# Antibody Fv design against a Caldilineaceae antibiotic biosynthesis monooxygenase

Target, antibiotic biosynthesis monooxygenase from a Caldilineaceae bacterium: MTIMNRRVFHIQPGEMPKALELLNEVGPKINFPGPCRVYHTLTGEFDRIIIEYEFADLAAYEAFWEEWSTTHAAEFMPRWRTVSLPGGSNELFVKDIEL

Starting Fv, numbered sequentially along each chain: VH: QVQLQQSDAELVKPGASVKISCKASGYTNDELSFHWAKQKPEQGLEWIGYILPFFGLIKYNEKFKGKATLTADKSSSTAYMQLNSLTSEDSAVYFCKRSAVGHWGQGTTLTVSS VL: DIQMTQSPASLSVSVGETVTITCRASENIGNGLAWYQQKQGKSPQLLVYAASKLADGVPSRFSGSGSGTQYSLKINSLQSEDFGSYYCQHLSVETYTFGGGTRLEIK

Predicted starting complex, target first:
Amino acid sequence: MTIMNRRVFHIQPGEMPKALELLNEVGPKINFPGPCRVYHTLTGEFDRIIIEYEFADLAAYEAFWEEWSTTHAAEFMPRWRTVSLPGGSNELFVKDIEL
Amino acid sequence: QVQLQQSDAELVKPGASVKISCKASGYTNDELSFHWAKQKPEQGLEWIGYILPFFGLIKYNEKFKGKATLTADKSSSTAYMQLNSLTSEDSAVYFCKRSAVGHWGQGTTLTVSS
Amino acid sequence: DIQMTQSPASLSVSVGETVTITCRASENIGNGLAWYQQKQGKSPQLLVYAASKLADGVPSRFSGSGSGTQYSLKINSLQSEDFGSYYCQHLSVETYTFGGGTRLEIK
């Protein structure tokens, strides 16, 4: 049962290029177990980055975020805080149909 | 360092209820699950259920619906399992586990005796 | 419900031998399988997840393999600290079924 994790981040006004550059720098170092897609807002609420992660099951989701917490978070999060704001969202979805 | 501390052993009478706790420390990620398992003496492990406190998701092994109730307190990183209408068949060691790939707690021995 | 059939139920072996424990699922479970070691009187410890990925700190003499409905845990050159019980577990969103266990004893 494929799981999709959607995380939405609020970015400081004017910092979107730096935020995307940081993700491009760090992303290749991450061992993603499935597809990972990064978007930023075109319309609607301003200055958001949306990241969608796909996992084969809930165990894969938890394994990935544990590895993140122990391996990458300490280096990445201070840098992320220089371009982001508090808030955002974190949601899980079941992927049912691919048309 | 992730550490899981479960509440102390319980000796209770048939028909009573008990609430076992599992406190996680050394972890800053509150988006992961707590799992519970049962092990009777000289027997294998049996999955009871899990809770994902951040998402409000709870899943039970069908065998334990009505017997076990899972709750959590996100602010204290503590999960709880209440066992109701206890019988001698409920006498076991109960383990909690943080995440599917995380550490297990030390276990809580429950003895139901007349 | 997915059933996990683990074999053998017990095994008597000597230090230095190579051991293989198997787990069969009643239906295809993909990579959703973990292996645990439990020493007597202790909590289980994760050995393998995602069928073949070694957990941090687990010696390389342990390896997991398999796909579909058939999975194996292999212990090369058994050490004295490896005696105890071993369990497989299916991991999904809905179910987390354990195998019946394998007791590994000194010959």
């Amino acid at each position: 049962m494929t799981i999709m994790n959607r995380r939405v981040f609020h970015i400081q006004p004017g910092e979107m290029p730096k935020a995307l550059e940081l993700l491009n720098e760090v992303g290749p170092k991450i061992n993603f177990p499935g597809p990972c897609r990064v978007y930023h807002t075109l319309t609607g609420e301003f200055d958001r980055i949306i990241i969608e992660y796909e996992f084969a099951d809930l165990a894969a989701y938890e394994a990935f975020w544990e590895e993140w917490s122990t391996t990458h978070a300490a280096e990445f999060m201070p840098r992320w805080r220089t371009v982001s704001l508090p808030g955002g969202s974190n949601e899980l979805f079941v992927k049912d149909i691919e048309l | 360092q992730v550490q899981l501390q479960q509440s102390d052993a319980e000796l209770v009478k048939p028909g009573a209820s008990v609430k076992i706790s599992c406190k996680a420390s050394g972890y800053t990620n509150d988006e992961l699950s707590f799992h519970w398992a049962k092990q009777k003496p000289e027997q294998g492990l049996e999955w009871i259920g899990y809770i994902l406190p951040f998402f409000g998701l709870i899943k039970y092994n069908e065998k334990f619906k009505g017997k076990a109730t899972l709750t959590a307190d996100k602010s204290s990183s503590t999960a709880y399992m209440q066992l109701n209408s206890l019988t001698s068949e409920d006498s076991a060691v109960y383990f909690c586990k943080r995440s599917a790939v995380g550490h297990w707690g030390q276990g809580t021995t429950l003895t139901v005796s007349s | 419900d997915i059933q996990m059939t683990q074999s053998p139920a017990s095994l008597s072996v000597s230090v230095g031998e190579t051991v293989t424990i198997t787990c069969r699922a009643s239906e295809n479970i993909g990579n959703g399988l973990a292996w645990y070691q439990q020493k007597q009187g202790k909590s289980p410890q994760l050995l393998v997840y995602a069928a073949s990925k070694l957990a941090d700190g687990v010696p390389s003499r342990f390896s997991g393999s398999g796909s579909g409905t058939q999975y194996s845990l292999k212990i090369n050159s058994l050490q004295s600290e490896d005696f105890g019980s071993y369990y497989c577990q299916h991991l999904s969103v809905e179910t987390y079924t354990f195998g019946g266990g394998t007791r590994l004893e000194i010959k």

All structures and binding effects here are computed, and however plausible, none has been measured.

## CDR-H1 at the target helix

The first variant carries heavy-chain S33K. In the starting design, which serves as the reference, this CDR-H1 serine hydrogen-bonds to target E62 through both backbone and side chain. The mutation is predicted to weaken binding greatly and is dropped. The variant cannot be placed reliably on the target. Although lysine complements the charge of E62, it may be too long for the space serine occupies.

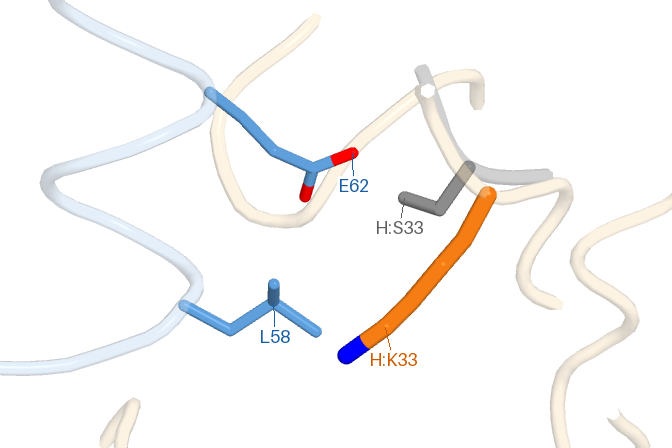
Heavy-chain S33K overlaid on the reference pose near target L58 and E62, with the old side chain gray, the new one orange and target residues blue. Only one of the repeated predictions is pictured each time, with dashes for its possible hydrogen bonds; the text follows the consensus of the predictions, so the two can differ.

## CDR-L3 at the target N-terminus

Light-chain V93G removes a CDR-L3 side chain that rests against target M1. It is predicted to improve binding, and the variant becomes the reference. G93 only grazes M1, but light-chain S92 gains a backbone-to-backbone hydrogen bond with that residue, and heavy-chain S99 now contacts target E62. Glycine's flexibility may let the loop bring its backbone closer to the target.

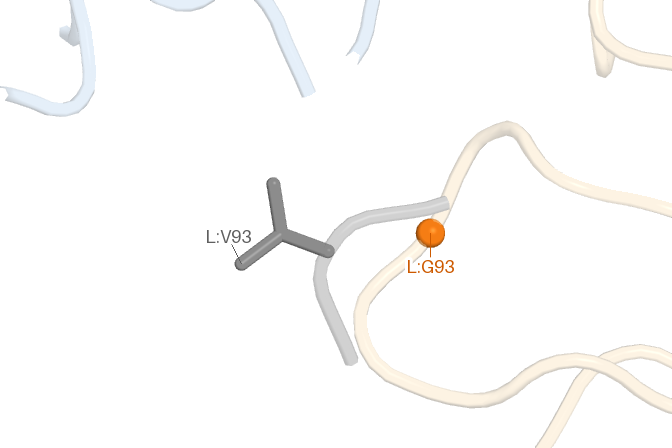
Light-chain V93G, with the previous binder overlaid on the new pose and no target residue near enough to draw.

## Heavy-chain loops across the helix and strands

Heavy-chain L52F enlarges a CDR-H2 residue that lies against target L58. This mutation is predicted to strengthen binding and joins V93G in the reference. The ring reaches both L58 and E62 of the target. Heavy-chain E31 gains a backbone hydrogen bond to target Y61, while heavy-chain Y50 loses its contact with L58. Phenylalanine probably covers this helix face more fully than leucine does.

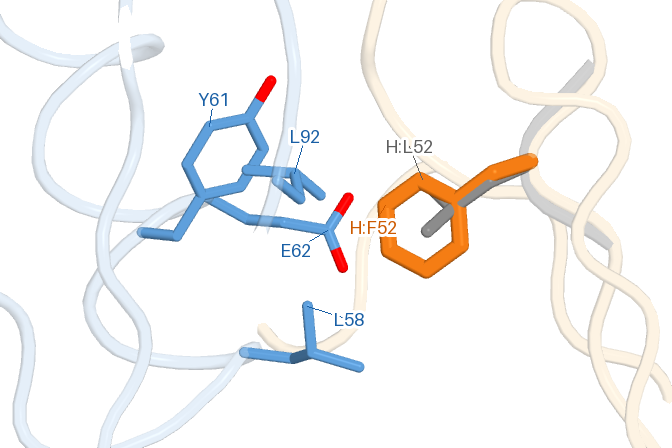
Heavy-chain L52F beside target L58, Y61, E62 and L92.

Heavy-chain E31V replaces a CDR-H1 glutamate that forms a salt bridge with target R7 and hydrogen bonds with N90 and, through its backbone, Y61. The variant is predicted to leave binding essentially unchanged, so the reference stands. Valine keeps only the backbone bond, and heavy-chain N29 gains a hydrogen bond to the backbone of target W65. Either the lost polar contacts contribute little or the new bond offsets them.

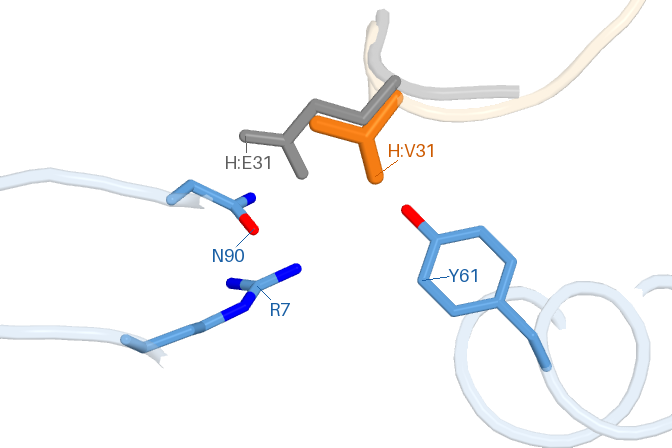
Heavy-chain E31V with target R7, Y61 and N90.

In CDR-H2, heavy-chain F55N exchanges a ring that sits against target Y61, N90, E91 and L92 for a small amide. The mutation is predicted to impair binding severely and is not kept. Asparagine makes only a marginal contact with L92. This patch, spanning helix and strand, appears to need a broad nonpolar side chain.

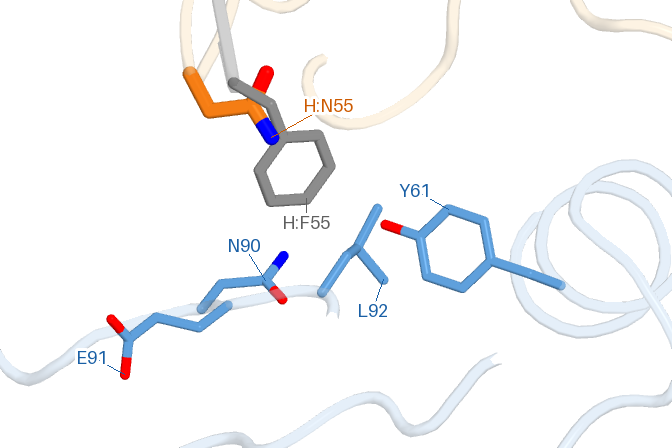
Heavy-chain F55N with target Y61, N90, E91 and L92.

## Around target L58 and A59

Light-chain Y96H alters a CDR-L3 tyrosine that just brushes target L58 and A59. Predicted binding stays about the same, and tyrosine is retained. Histidine makes no consistent target contact. Heavy-chain Y50 regains its contact with L58, and heavy-chain E31 loses its backbone bond to target Y61. Position 96 seems too peripheral for this swap to matter.

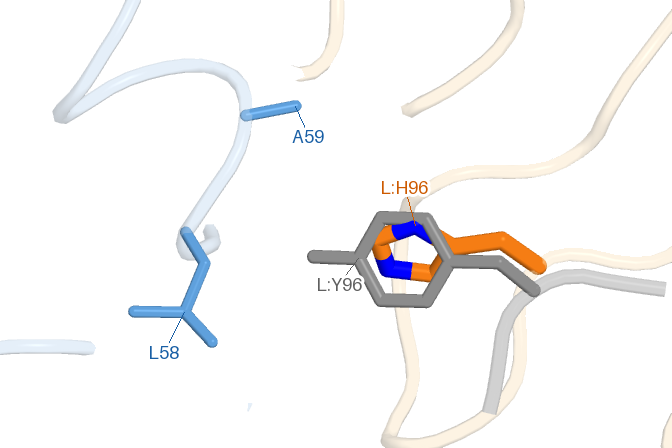
Light-chain Y96H near target L58 and A59.

Heavy-chain A100W puts a large ring in CDR-H3, where alanine touches target A59 and makes a backbone hydrogen bond to E62. It is predicted to weaken binding sharply, and alanine stays. Tryptophan keeps both interactions and adds packing and another hydrogen bond with E62. Heavy-chain Y50 and V101 gain contacts with target L58 and E66 respectively, while the heavy-chain E31 backbone bond to target Y61 disappears. These contacts do not explain so large a penalty, though the ring may strain a close fit.

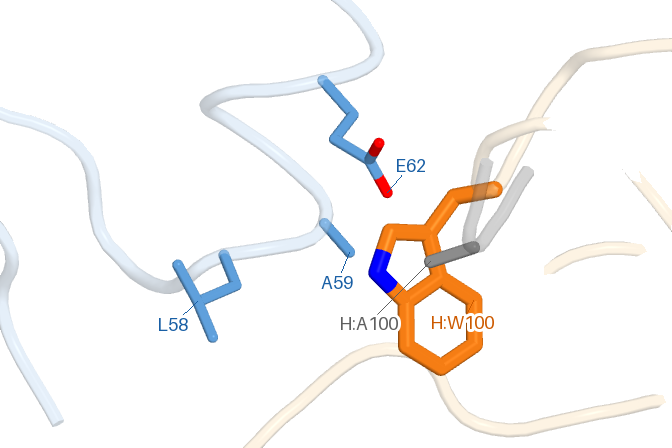
Heavy-chain A100W with target L58, A59 and E62.

Heavy-chain F52S removes the ring that covers target L58 and E62 in the reference. This variant is predicted to impair binding greatly and is discarded. No dependable binding orientation emerges. Phenylalanine ranks above leucine here and serine far below, which suggests that the site rewards nonpolar bulk.

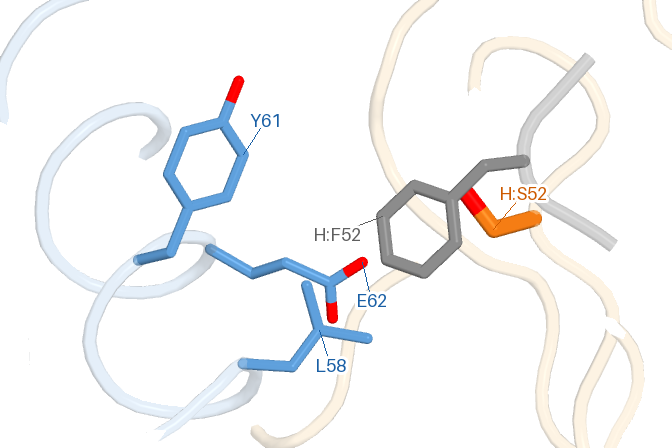
Heavy-chain F52S beside target L58, Y61 and E62.

Light-chain N31F changes a CDR-L1 residue that has no persistent contact with the target. It is predicted to have little effect on binding and is not carried forward. Phenylalanine also fails to engage the target, so the added hydrophobic surface presumably has no partner.

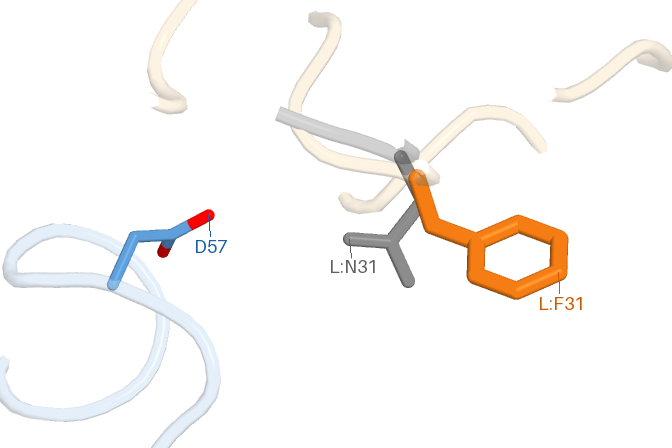
Light-chain N31F with target D57.

Light-chain L91S shortens a CDR-L3 side chain that leans on target A59. Binding is predicted to hold roughly steady, and the reference keeps leucine. Serine only skims target D57 and A59, suggesting that the leucine contact is dispensable.

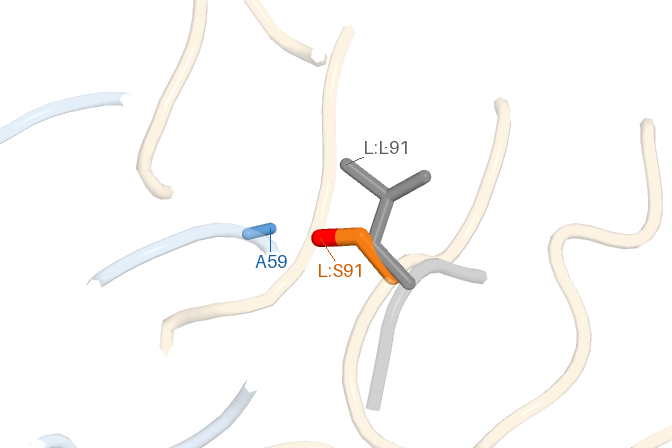
Light-chain L91S next to target A59.

## CDR-H1 beside target Y61 and E62

Heavy-chain S33D places an acid where serine makes its backbone and side-chain hydrogen bonds to target E62. The mutation is predicted to weaken binding drastically and is dropped. The variant has no reliable placement on the target. Aspartate cannot donate serine's side-chain hydrogen bond and probably repels E62. Since lysine also fares badly, charge is unlikely to be the only constraint.

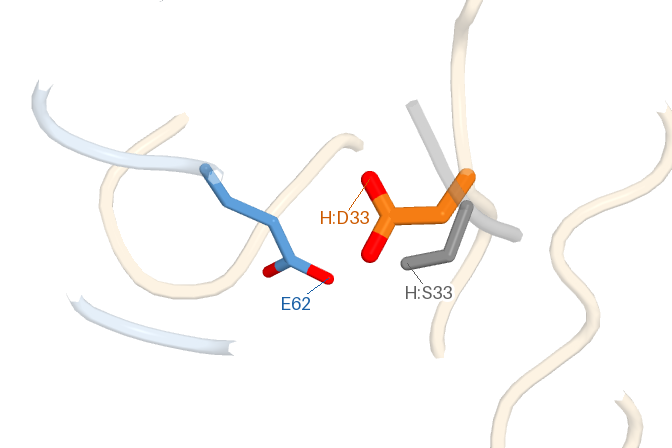
Heavy-chain S33D next to target E62.

Heavy-chain S33H replaces the same E62-bonded serine with a ring that can donate a hydrogen bond. It is predicted to impair binding heavily, so serine remains. Histidine lies against target Y61 and E62 and hydrogen-bonds to E62, but the backbone bond is gone. Heavy-chain L32 loses its contacts with target E62 and E66, and heavy-chain E31 trades its backbone bond to Y61 for a side-chain one. New contacts from heavy-chain H35 to E62 and Y50 to L58 evidently do not compensate. All three replacements are larger than serine, so position 33 probably needs a small residue to keep the loop seated.

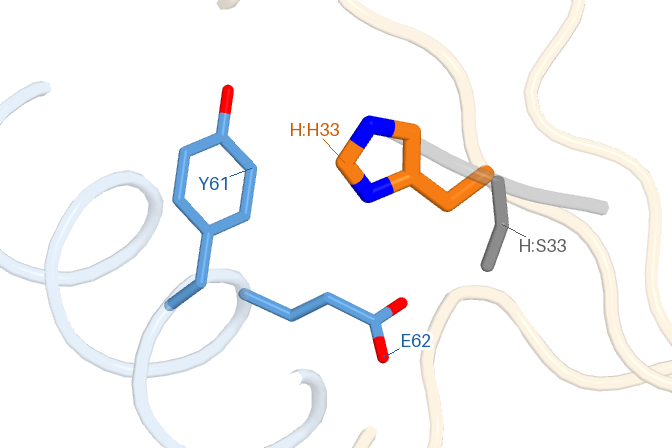
Heavy-chain S33H with target Y61 and E62.

Heavy-chain E31N substitutes a neutral amide for the glutamate that engages target R7, N90 and Y61. No appreciable change in binding is predicted, and glutamate is kept. Asparagine gives up R7 and N90 but bonds to Y61 through both backbone and side chain. Heavy-chain N29 again bonds to the backbone of target W65, and light-chain E94 loses its contact with target M1. Together with E31V, this suggests that the salt bridge is replaceable.

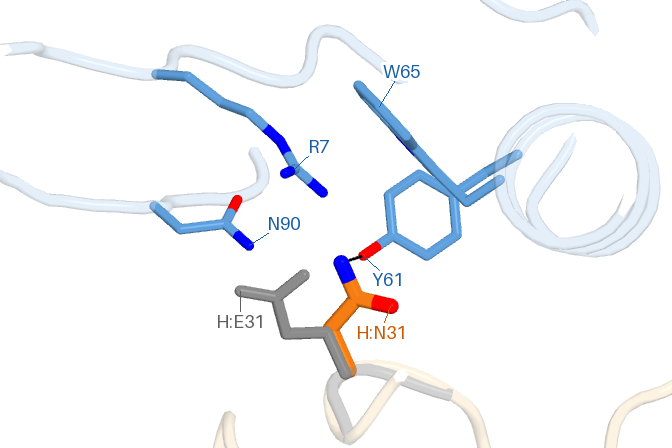
Heavy-chain E31N with target R7, Y61, W65 and N90.

## From target D57 to M1

Light-chain G32K adds a long, positive side chain in CDR-L1, where glycine scarcely reaches target D57. The variant is predicted to weaken binding and is set aside. Lysine lies against D57 and forms a salt bridge with it, while light-chain L91 loses its contact with target A59. That loss alone is an unlikely cause, given the tolerance of L91S. Accommodating lysine may cost more than the ion pair returns.

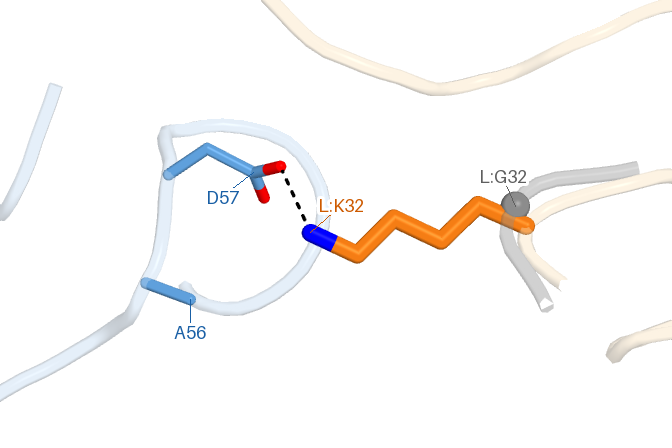
Light-chain G32K near target A56 and D57, with the previous binder overlaid on the new pose.

Heavy-chain A100E introduces an acid at the alanine that touches target A59 and bonds through its backbone to E62. This is predicted to impair binding severely, and the reference is unchanged. Glutamate still touches A59 but loses the bond to E62. As with tryptophan, heavy-chain V101 gains a contact with target E66 and heavy-chain E31 loses its backbone bond to Y61. Both results fit a site with little spare room, and repulsion from E62 may add to the cost here.

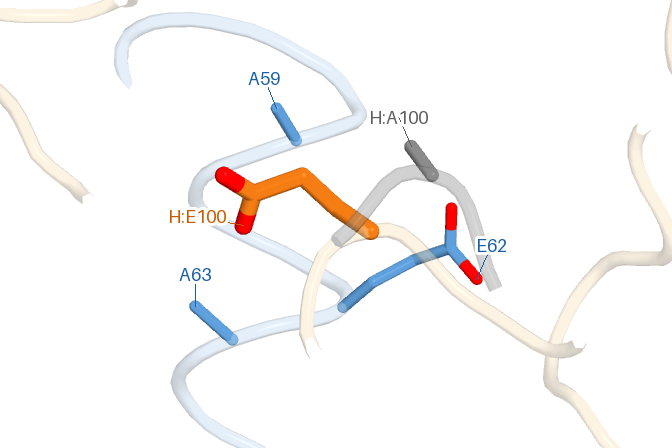
Heavy-chain A100E with target A59, E62 and A63.

Light-chain E94L replaces a CDR-L3 glutamate that rests against target M1. The mutation is predicted to strengthen binding and enters the reference alongside light-chain V93G and heavy-chain L52F. Leucine touches the same residue, so the gain does not come from a new partner. A nonpolar side chain probably suits methionine better, and removing a negative charge may help near this acidic surface.

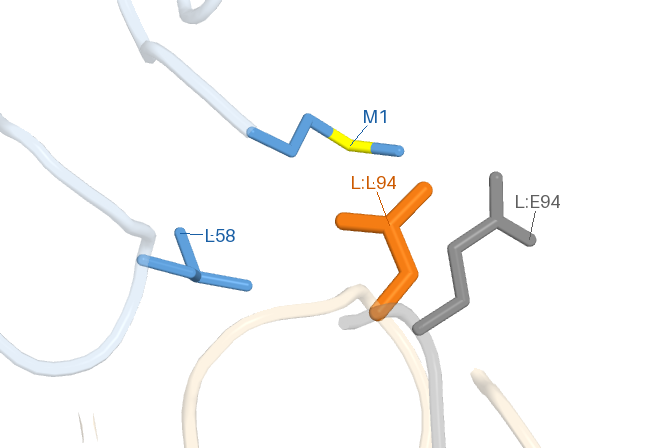
Light-chain E94L with target M1 and L58.

Heavy-chain L57I swaps in an isomer for a CDR-H2 leucine that lightly touches target L58. It is predicted to weaken binding greatly and is not adopted. Isoleucine makes no lasting target contact, but losing so faint an interaction does not account for the result. Branching nearer the backbone might disturb the loop that carries heavy-chain F52 and F55.

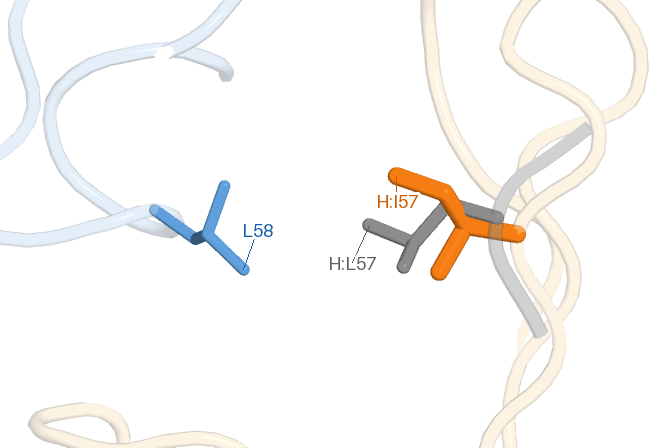
Heavy-chain L57I near target L58.

## The whole interface

The best design combines heavy-chain L52F with light-chain V93G+E94L. It is predicted to bind far more strongly than the starting Fv, and its interface is modelled with confidence.

Final sequence: VH: QVQLQQSDAELVKPGASVKISCKASGYTNDELSFHWAKQKPEQGLEWIGYIFPFFGLIKYNEKFKGKATLTADKSSSTAYMQLNSLTSEDSAVYFCKRSAVGHWGQGTTLTVSS VL: DIQMTQSPASLSVSVGETVTITCRASENIGNGLAWYQQKQGKSPQLLVYAASKLADGVPSRFSGSGSGTQYSLKINSLQSEDFGSYYCQHLSGLTYTFGGGTRLEIK

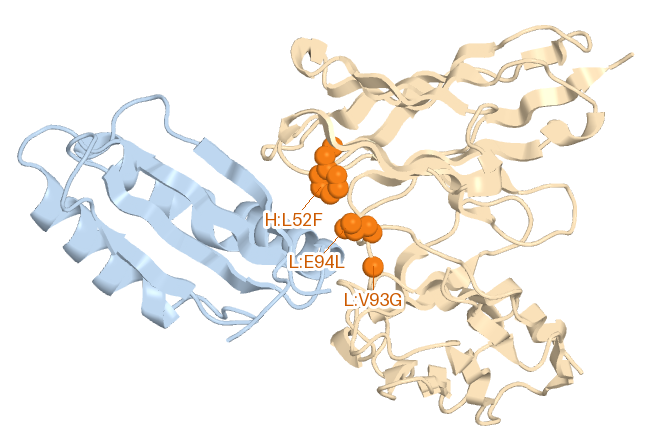
The final complex, with the target pale blue, the binder pale orange and side chains that differ from the start shown as orange spheres.

The predictions favor a close fit around target E62, which hydrogen-bonds to heavy-chain S33 and the backbone of heavy-chain A100. Both positions appear to need small, uncharged residues, as every larger replacement tried carries a heavy predicted penalty. Nearby, they favor large nonpolar rings: heavy-chain F52 over target L58 and E62, and heavy-chain F55 over target Y61 and strand residues N90 to L92. Small polar residues are best avoided at both. Heavy-chain position 57 prefers leucine to isoleucine despite its slight contact.

Near target M1, the predictions favor a flexible glycine at light-chain 93 and a nonpolar leucine at 94. Heavy-chain 31 and light-chain 31, 91 and 96 tolerate the substitutions tried without benefiting from them. Charge pairing alone is a poor guide on this surface: the salt bridge to target R7 can be lost at no clear predicted cost, and adding one to target D57 with light-chain G32K is predicted to impair binding.